The chemical problem at this site on a response regulator, of which the sequence shown may be a single domain, is to cover a broad patch of aromatic and aliphatic side chains while also satisfying the charged residues and exposed backbone groups scattered across it. Burying nonpolar surface is generally favorable, but a polar group that loses its water needs a new partner. The binder is a nanobody, and both chains are numbered sequentially rather than by an antibody convention. All structures and binding outcomes here come from computation, and none from measurement.

Target sequence: MQKSVLIIDSDQQAINNLKELLTEFDFLKVIDQCATAIEAIDKINTLKPDIVYLDTQLNNSSGFDVIDNITLSEKPVFIFTSSSNKDALKAFDYAAFDYLLKPLNKARFF

Starting nanobody: QVQLVESGGGVVQPGRSLRLSCAASGFTVSSFSMGWYRQAPGKQRELVAYIMAGGDAKRYADSVKGRFTISRDNSKNTMYLQMNSLKPEDTAVYYCARANVTRGEPAYWGQGTQVTVSS

A model of the two together, with the target as the first chain:
């Protein structure tokens, strides 16, 4: 069965690039995208995606704020994206599955 | 092709140490997040220790924190698990795996190596 993917990033070009890359995998379906923490929290709670790609910086808030505010008992797999490695330890404290530095390396996905 | 091969398991008495090795081929160990997992009879496979791509950020299961150490040797393309102060509840088959960010789960599992801790 396909796994559902939500992409959360304040940079639309970053969203587009990741969506294009993920179309190479027929077991994934990107079901939605958003740019803000408030939208992300709502979409995670209502759509219940399997995998969430989540940028650490969302303009006026952080990707970590998203995780702090979801109410699901069954949480998605979180994979952070970031332009900096400074938040990598924090991501592991939040039980993220992985942390990807931008620009994303296509080899990491195969 | 990506392959992982575990070794170093055995039968030991409580309180002793073992060092597990995970030899990798088809990729560079420092470029991917990787982990050690274990599965005891009748139980689900659980994460034991995890090391982040590109750095030394590490995470441990509470049951092994302070006793086990995950590390990498990039020159040998090998990941290690140093297991000190072993207890009977550490008895399991130990597996290494590489993160698959596309599937959101560990992948490329090795064959596993048995660790048995008994008196």
């Amino acid at each position: 069965m396909q796994k559902s993917v939500l992409i959360i990033d304040s940079d639309q070009q970053a969203i587009n690039n990741l969506k294009e890359l993920l179309t190479e995998f027929d077991f994934l379906k990107v079901i939605d995208q958003c740019a803000t923490a408030i939208e992300a929290i709502d979409k995670i709670n209502t759509l219940k995606p399997d995998i969430v790609y989540l940028d650490t910086q969302l303009n006026n808030s952080s990707g970590f704020d998203v995780i702090d505010n979801i109410t699901l008992s069954e949480k998605p797999v979180f994979i952070f994206t970031s332009s900096s490695n400074k938040d990598a330890l924090k991501a592991f404290d939040y039980a993220a599955f992985d942390y990807l530095l931008k620009p994303l390396n296509k080899a990491r996905f195969f | 092709q990506v392959q992982l091969v575990e070794s170093g398991g055995g039968v030991v008495q409580p309180g002793r140490s073992l060092r597990l090795s995970c030899a990798a081929s088809g990729f560079t160990v420092s470029s991917f997040s990787m982990g050690w997992y274990r599965q005891a009879p009748g139980k689900q496979r659980e994460l034991v220790a995890y090391i982040m791509a590109g750095g030394d950020a590490k995470r441990y299961a509470d049951s092994v924190k302070g006793r086990f150490t995950i590390s990498r040797d990039n020159s040998k393309n090998t990941m290690y698990l140093q297991m000190n102060s072993l207890k009977p509840e550490d008895t399991a088959v130990y597996y290494c795996a590489r993160a698959n960010v596309t599937r959101g789960e560990p992948a490329y599992w090795g064959q596993g190596t048995q660790v048995t801790v008994s008196s």

In the starting complex, the binder's CDR1 meets target Asp98 and Arg108, and CDR2 gathers around target Phe92. CDR3 stretches across target Phe97 and Phe109 toward Phe25, Phe27 and Lys3. Each design is made from, and compared with, the best one so far, called the baseline.

The first design combines R59L, R98M and T102Y. Binder Arg59 grazes target Phe92, and binder Arg98 hydrogen-bonds to the backbone of target Phe110. Binder Thr102 rests against target Phe25, Phe27 and Leu28 and bonds to the Phe109 backbone. The design is far inferior by the score, and no reliable pose emerges. Tyrosine may be too bulky here, and methionine cannot replace arginine's hydrogen bond, but the effects cannot be separated.

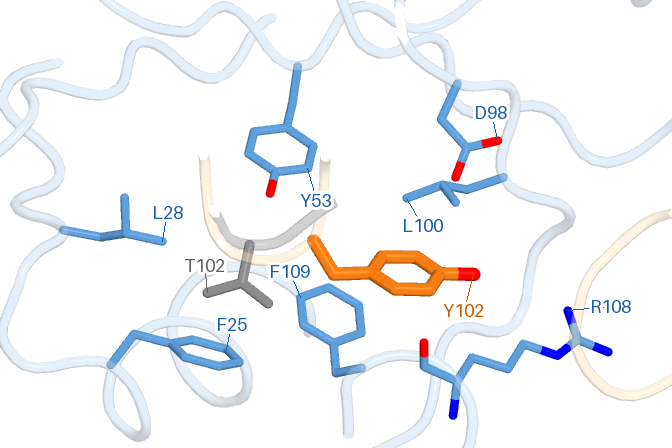
T102Y is shown near target Phe25, Leu28 and Phe109, with the old side chain gray, the new one orange and target residues blue. These views use one predicted model apiece and draw its polar contacts as dashes; only those that persist from model to model count as bonds in the text.

G54V adds a side chain at a CDR2 position that has no steady contact with the target. This design is superior by the score and becomes the baseline. The valine lies against target Asn85, Ala88, Tyr99 and Leu101, and binder Val101 also reaches target Ile79. The likely benefit is that a compact nonpolar group covers surface that glycine leaves open.

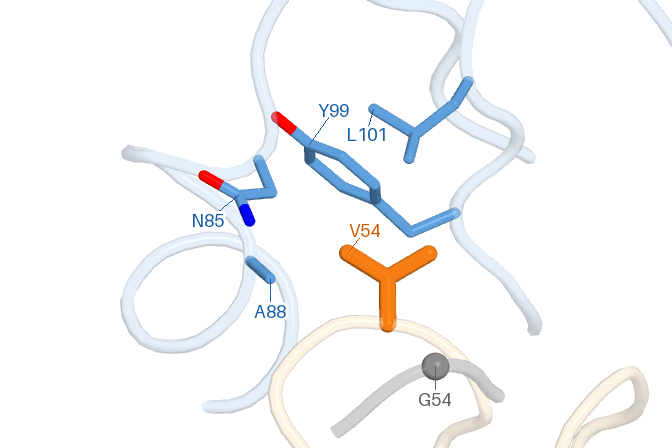
G54V is shown with target Asn85, Ala88, Tyr99 and Leu101, the old binder overlaid on the new pose.

S33N replaces the CDR1 serine that hydrogen-bonds to target Asp98. By the score, the result is far inferior. The binder cannot be placed with confidence, so its contacts are unknown. Asparagine can also donate a hydrogen bond, which suggests that the short reach and small volume of serine matter.

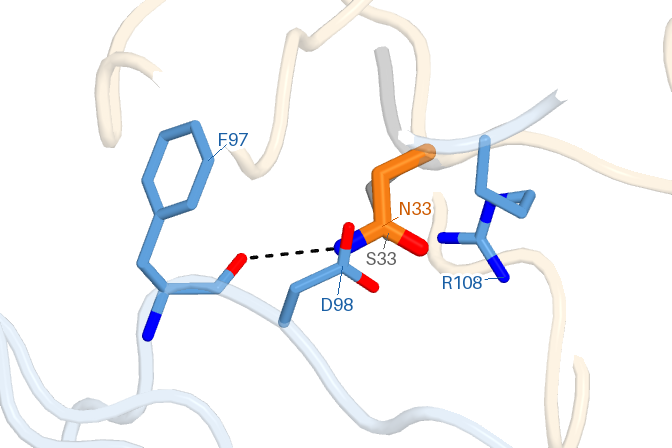
S33N is shown with target Phe97, Asp98 and Arg108.

In CDR3, R103Y alters an arginine that leans on target Phe27 and bonds through its own backbone to target Lys3. The design is far inferior by the score and yields no dependable pose. An aromatic ring might seem a natural partner for phenylalanine, but it may be unable to follow the path of arginine's flexible chain.

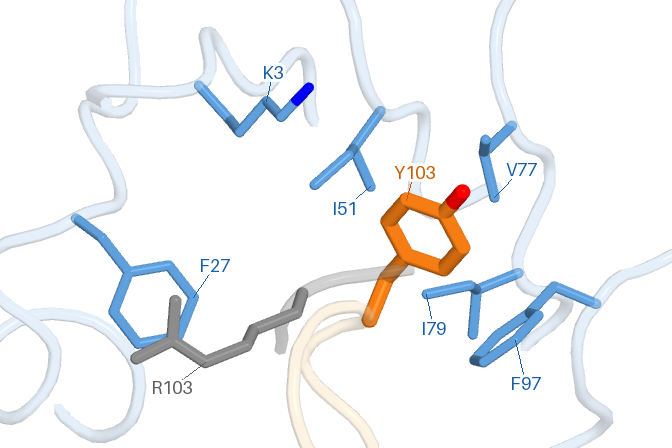
R103Y is shown among target Lys3, Phe27, Ile51 and Phe97.

R103S puts a small polar residue in place of the same arginine, beside target Phe27 and Lys3. It too is far inferior by the score. The backbone bond to Lys3 survives, but the Phe27 contact disappears. Binder Arg59 and Thr102 lose their bonds to the target backbone, and binder Val101 leaves target Ile79, although Thr102 gains target Leu28. Arginine's long chain probably both covers Phe27 and helps position the loop.

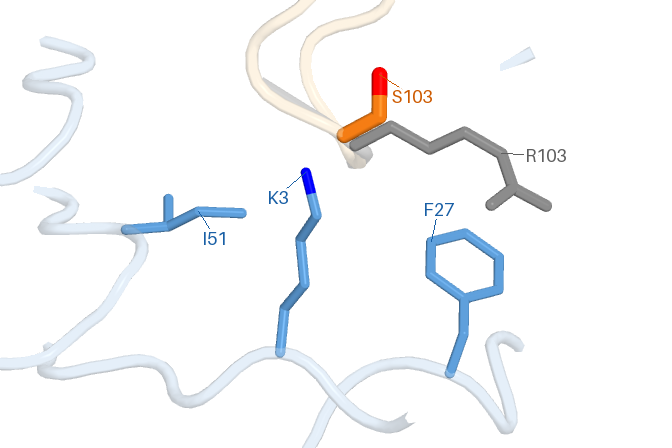
R103S is shown with target Lys3, Phe27 and Ile51.

E105F exchanges the CDR3 glutamate that forms a salt bridge with target Lys3 for an aromatic residue. The design is inferior by the score. The ring only brushes target Phe97, and the bonds from binder Arg103 to target Lys3 and from binder Arg59 to target Phe92 vanish. A little extra nonpolar contact apparently does not repay the lost charge pair.

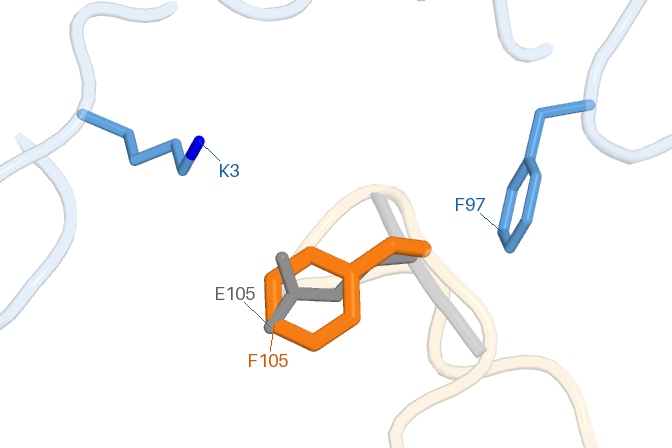
E105F is shown with target Lys3 and Phe97.

R98Y, T102I and R103N change three CDR3 residues together. Binder Arg98 bonds to the backbone of target Phe110, binder Thr102 contacts target Phe25, Phe27 and Phe109, and binder Arg103 engages target Lys3 and Phe27. The combination is far inferior by the score, with no trustworthy pose. Replacing Arg103 could be enough to explain this, given the single edits there, so the design says little about isoleucine.

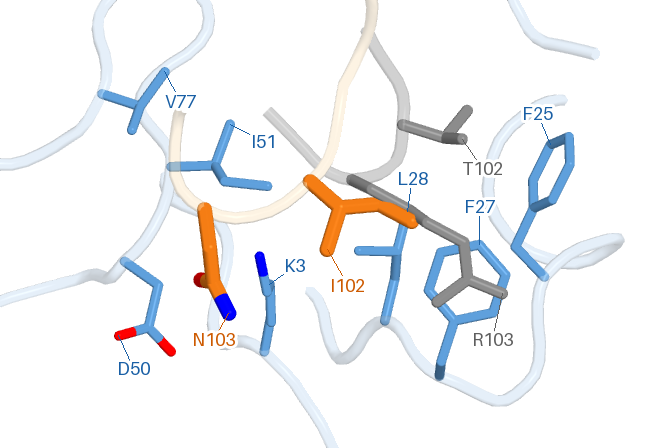
T102I and R103N are overlaid on the earlier design's pose, near target Lys3, Phe25, Phe27 and Leu28.

S31D, A53G and T102I span all three loops. Binder Ser31 bonds through its backbone to target Arg108, which binder Ala53 lightly touches, while binder Thr102 sits among target Phe25, Phe27 and Phe109. By the score this design is far inferior, and its placement is uncertain. A new charge, a looser CDR2 or extra bulk at position 102 could each contribute.

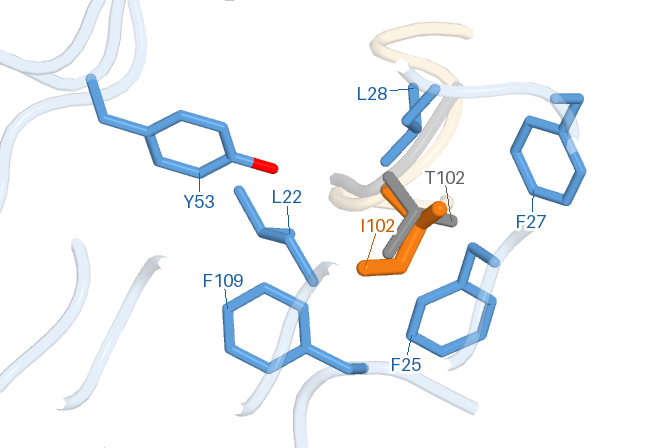
T102I is shown with target Leu22, Phe25, Phe27 and Phe109.

V101F enlarges a CDR3 valine that nestles against target Ile79, Asp98, Leu100 and Phe109, with its backbone bonded to target Tyr53. The design is far inferior by the score. No convincing pose is found. Valine is already closely surrounded, so a phenyl ring probably has too little room despite the largely nonpolar setting.

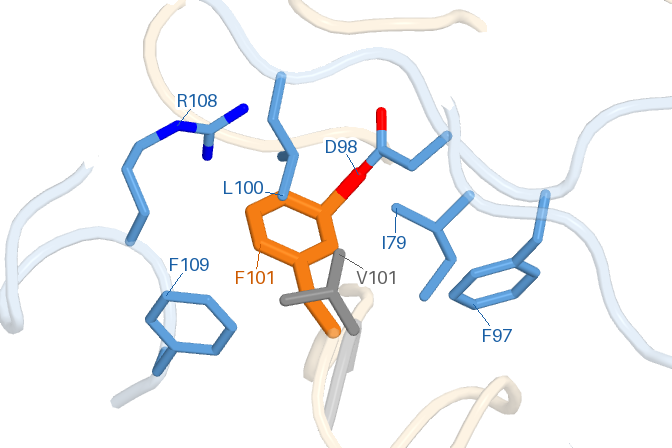
V101F is shown among target Ile79, Asp98, Leu100 and Phe109.

The next design carries S33D, A99R and R103H. Binder Ser33 bonds to target Asp98, binder Ala99 lies on target Phe97, and binder Arg103 meets target Lys3 and Phe27. It is far inferior by the score and has no well-defined pose. An aspartate facing Asp98 would bring like charges together, and arginine needs much more space than alanine, but no single cause is isolated.

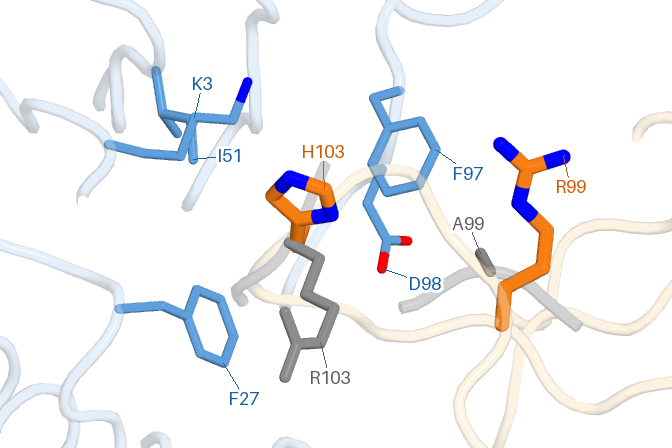
R103H and A99R are shown with target Lys3, Phe27, Phe97 and Asp98.

N100S shortens a CDR3 asparagine that only skims target Phe97 and Phe109. The design is superior by the score, and the edit joins G54V in the baseline. Serine itself just grazes Phe97. Binder Thr102 gains target Leu28 but loses its bond to the Phe109 backbone, and binder Val101 loses target Ile79. These contacts do not clearly explain the gain, though a smaller residue may let the loop settle more easily.

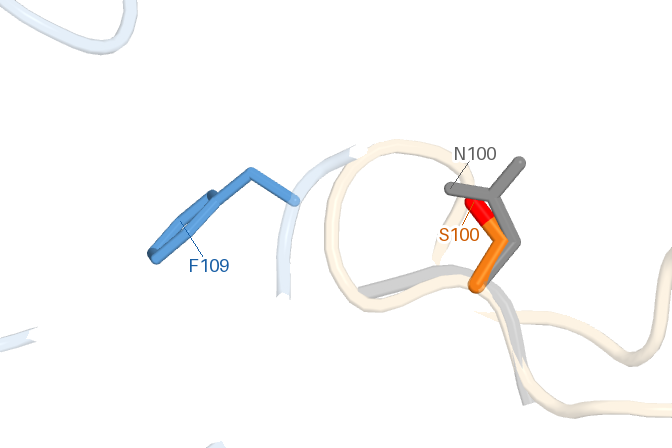
N100S is shown beside target Phe109.

M52F, K58N and S100G come as a group. Binder Met52 presses on target Phe92 and Asp98, while binder Lys58 and Ser100 make marginal contact with target Phe92 and Phe97, respectively. The outcome is far inferior by the score, without a reliable pose. A rigid ring may not fit where methionine bends, or glycine may loosen CDR3 too much.

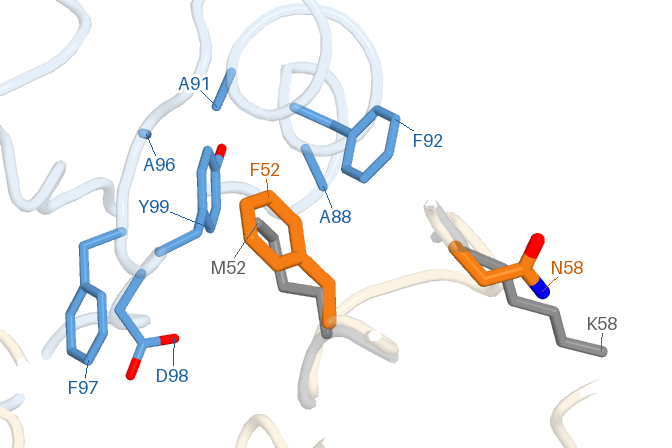
M52F and K58N are shown with target Ala88, Phe92, Asp98 and Tyr99.

Another design combines S31D, V101P and E105R. Binder Ser31 and Val101 bond through their backbones to target Arg108 and Tyr53, respectively. The valine also touches target Asp98 and Phe109, and binder Glu105 pairs with target Lys3. The design is far inferior by the score. Both backbone bonds persist and proline contacts target Leu100 and Phe109, but Lys3 loses its salt bridge and its bond to binder Arg103. The resemblance to E105F makes charge reversal a plausible contributor.

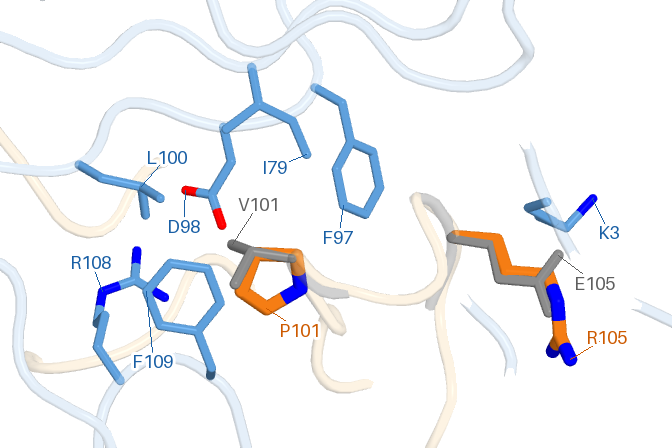
V101P and E105R are shown with target Lys3, Phe97, Leu100 and Phe109.

T102Q places a longer polar side chain where threonine contacts target Phe25, Phe27, Leu28 and Phe109. By the score, it is far inferior. Glutamine keeps the three aromatic contacts and bonds to the Phe109 backbone, and binder Val101 gains target Tyr53 and Ile79. However, the Leu28 contact is lost, as is the bond from binder Arg59 to target Phe92. Burying an amide in this nonpolar cluster may cost more than the new hydrogen bond returns.

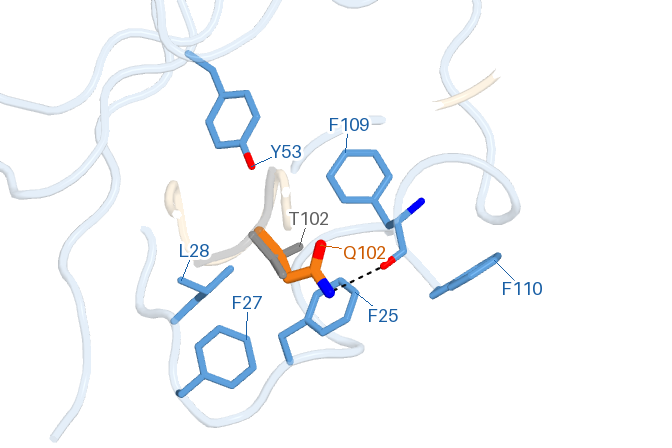
T102Q is shown among target Phe25, Phe27, Leu28 and Phe109.

Y108F removes the hydroxyl from a binder tyrosine that scarcely reaches target Phe110. The design is comparable by the score, and the baseline is unchanged. The phenylalanine makes no lasting target contact, consistent with a peripheral position where the hydroxyl contributes little.

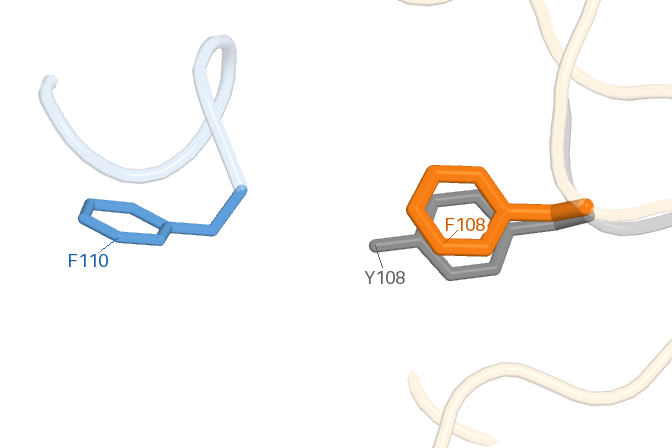
Y108F is shown beside target Phe110.

F32V, V54W and T102L change one residue in each loop. Binder Phe32 lies on target Arg108, binder Val54 covers the patch around target Tyr99 and Leu101, and binder Thr102 occupies the cluster around target Phe25. The design is far inferior by the score, and no credible pose results. Tryptophan or leucine may overfill its site, or valine may cover Arg108 poorly.

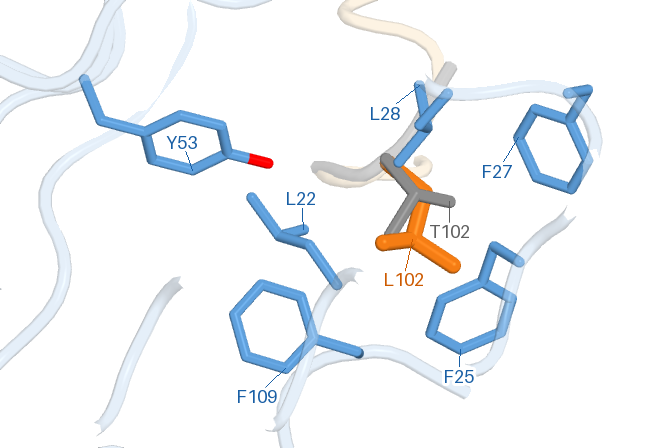
T102L is shown with target Phe25, Phe27, Leu28 and Phe109.

S31G, R59K and T102V also change one residue in each loop. The backbone of binder Ser31 bonds to target Arg108, and binder Arg59 rests on target Phe92 and bonds to its backbone. Binder Thr102 touches target Phe25, Phe27, Leu28 and Phe109. This design is superior by the score, and all three edits enter the baseline. Glycine keeps the Arg108 bond, lysine stays on Phe92 without the hydrogen bond, and binder Phe32 gains target Ala107. Valine retains threonine's neighbors and branched shape while trading a hydroxyl for a methyl group. That plausibly suits the nonpolar cluster, although the credit cannot be assigned to one edit.

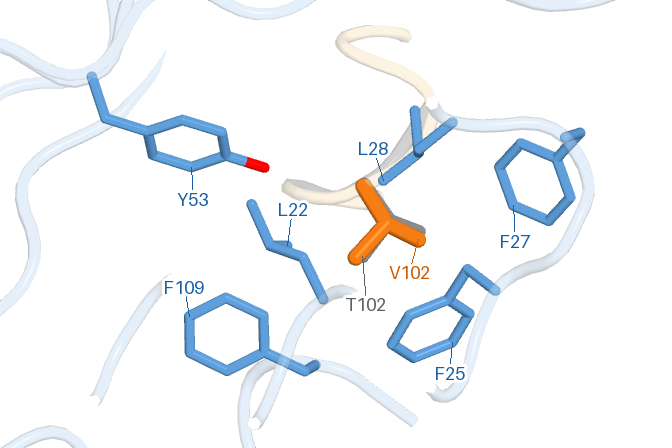
T102V is shown with target Phe25, Phe27, Leu28 and Phe109.

F32Q substitutes an amide for the CDR1 ring that lies against target Ala107 and Arg108. By the score the design is about level with the baseline, and the edit is not kept. Glutamine maintains the Arg108 contact and bonds to the Ala107 backbone, while binder Ser33 gains a bond to Arg108. The polar interactions appear to offset the loss of the ring.

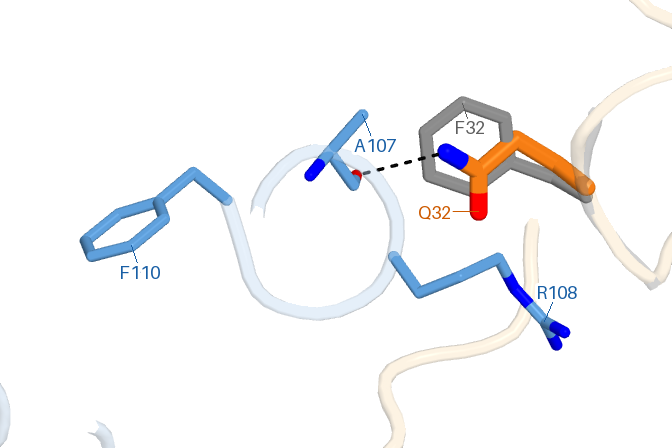
F32Q is shown with target Ala107, Arg108 and Phe110.

S100M lengthens the CDR3 serine that lightly touches target Phe97. The design is far inferior by the score. Methionine reaches target Phe25, and binder Met52 and Val101 gain target Ala96 and Ile79, respectively, but the Val101 backbone loses its bond to target Tyr53. The larger side chain probably shifts the loop, at a cost that the added contacts do not cover.

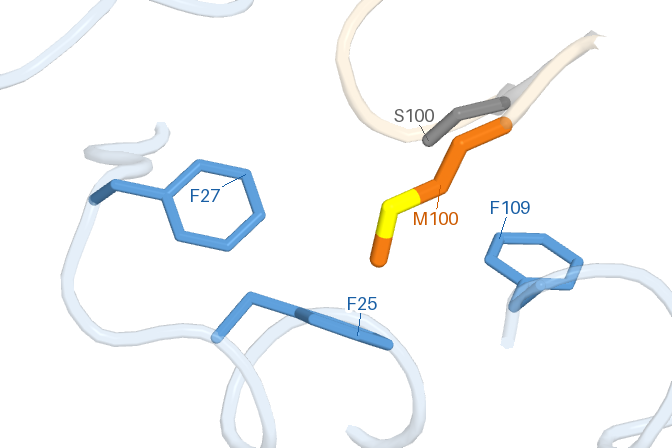
S100M is shown with target Phe25, Phe27 and Phe109.

The best design overall carries S31G, G54V, R59K, N100S and T102V. It is far superior to the starting nanobody by the score, and its interface is predicted with confidence.

Final nanobody: QVQLVESGGGVVQPGRSLRLSCAASGFTVSGFSMGWYRQAPGKQRELVAYIMAVGDAKKYADSVKGRFTISRDNSKNTMYLQMNSLKPEDTAVYYCARASVVRGEPAYWGQGTQVTVSS

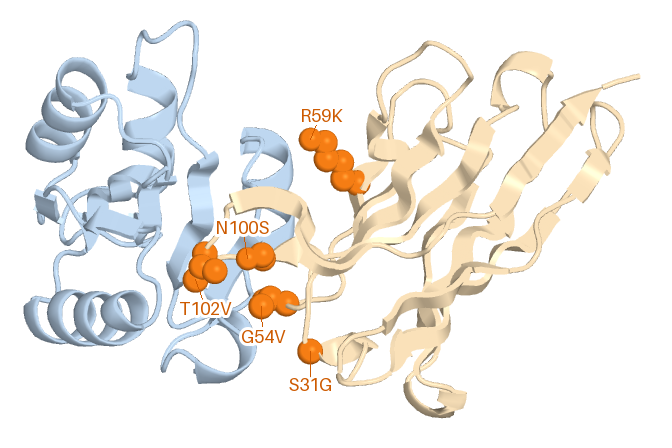
The whole final complex is shown with the target pale blue, the binder pale orange and the side chains that differ from the start as orange spheres.

For this target, the predictions favor compact nonpolar side chains supported by well-placed polar contacts. In CDR3, they favor valine at binder position 101, against target Leu100 and Phe109 with its backbone bonded to target Tyr53. Valine also suits position 102 in the target's phenylalanine cluster, though that evidence comes from a combined edit. Serine is the preferred residue of those tried at position 100. Binder Arg103 supplies a long chain over target Phe27, and binder Glu105 supplies a negative charge for target Lys3.

In the other loops, the predictions favor valine at position 54 beside target Tyr99 and Leu101, and serine at position 33 facing target Asp98. Binder Tyr50, Met52, Ala57 and Lys59 surround target Phe92, and binder Arg98 holds the backbone of target Phe110, but none of these is tested alone. Binder position 32 tolerates glutamine, and position 108 tolerates phenylalanine. The changes to avoid are bulk at binder positions 100 and 101, an amide at 33 or 102, and replacement of Arg103 or Glu105. Added contacts are not expected to strengthen binding if they come at the expense of the polar links to target Lys3 and Tyr53.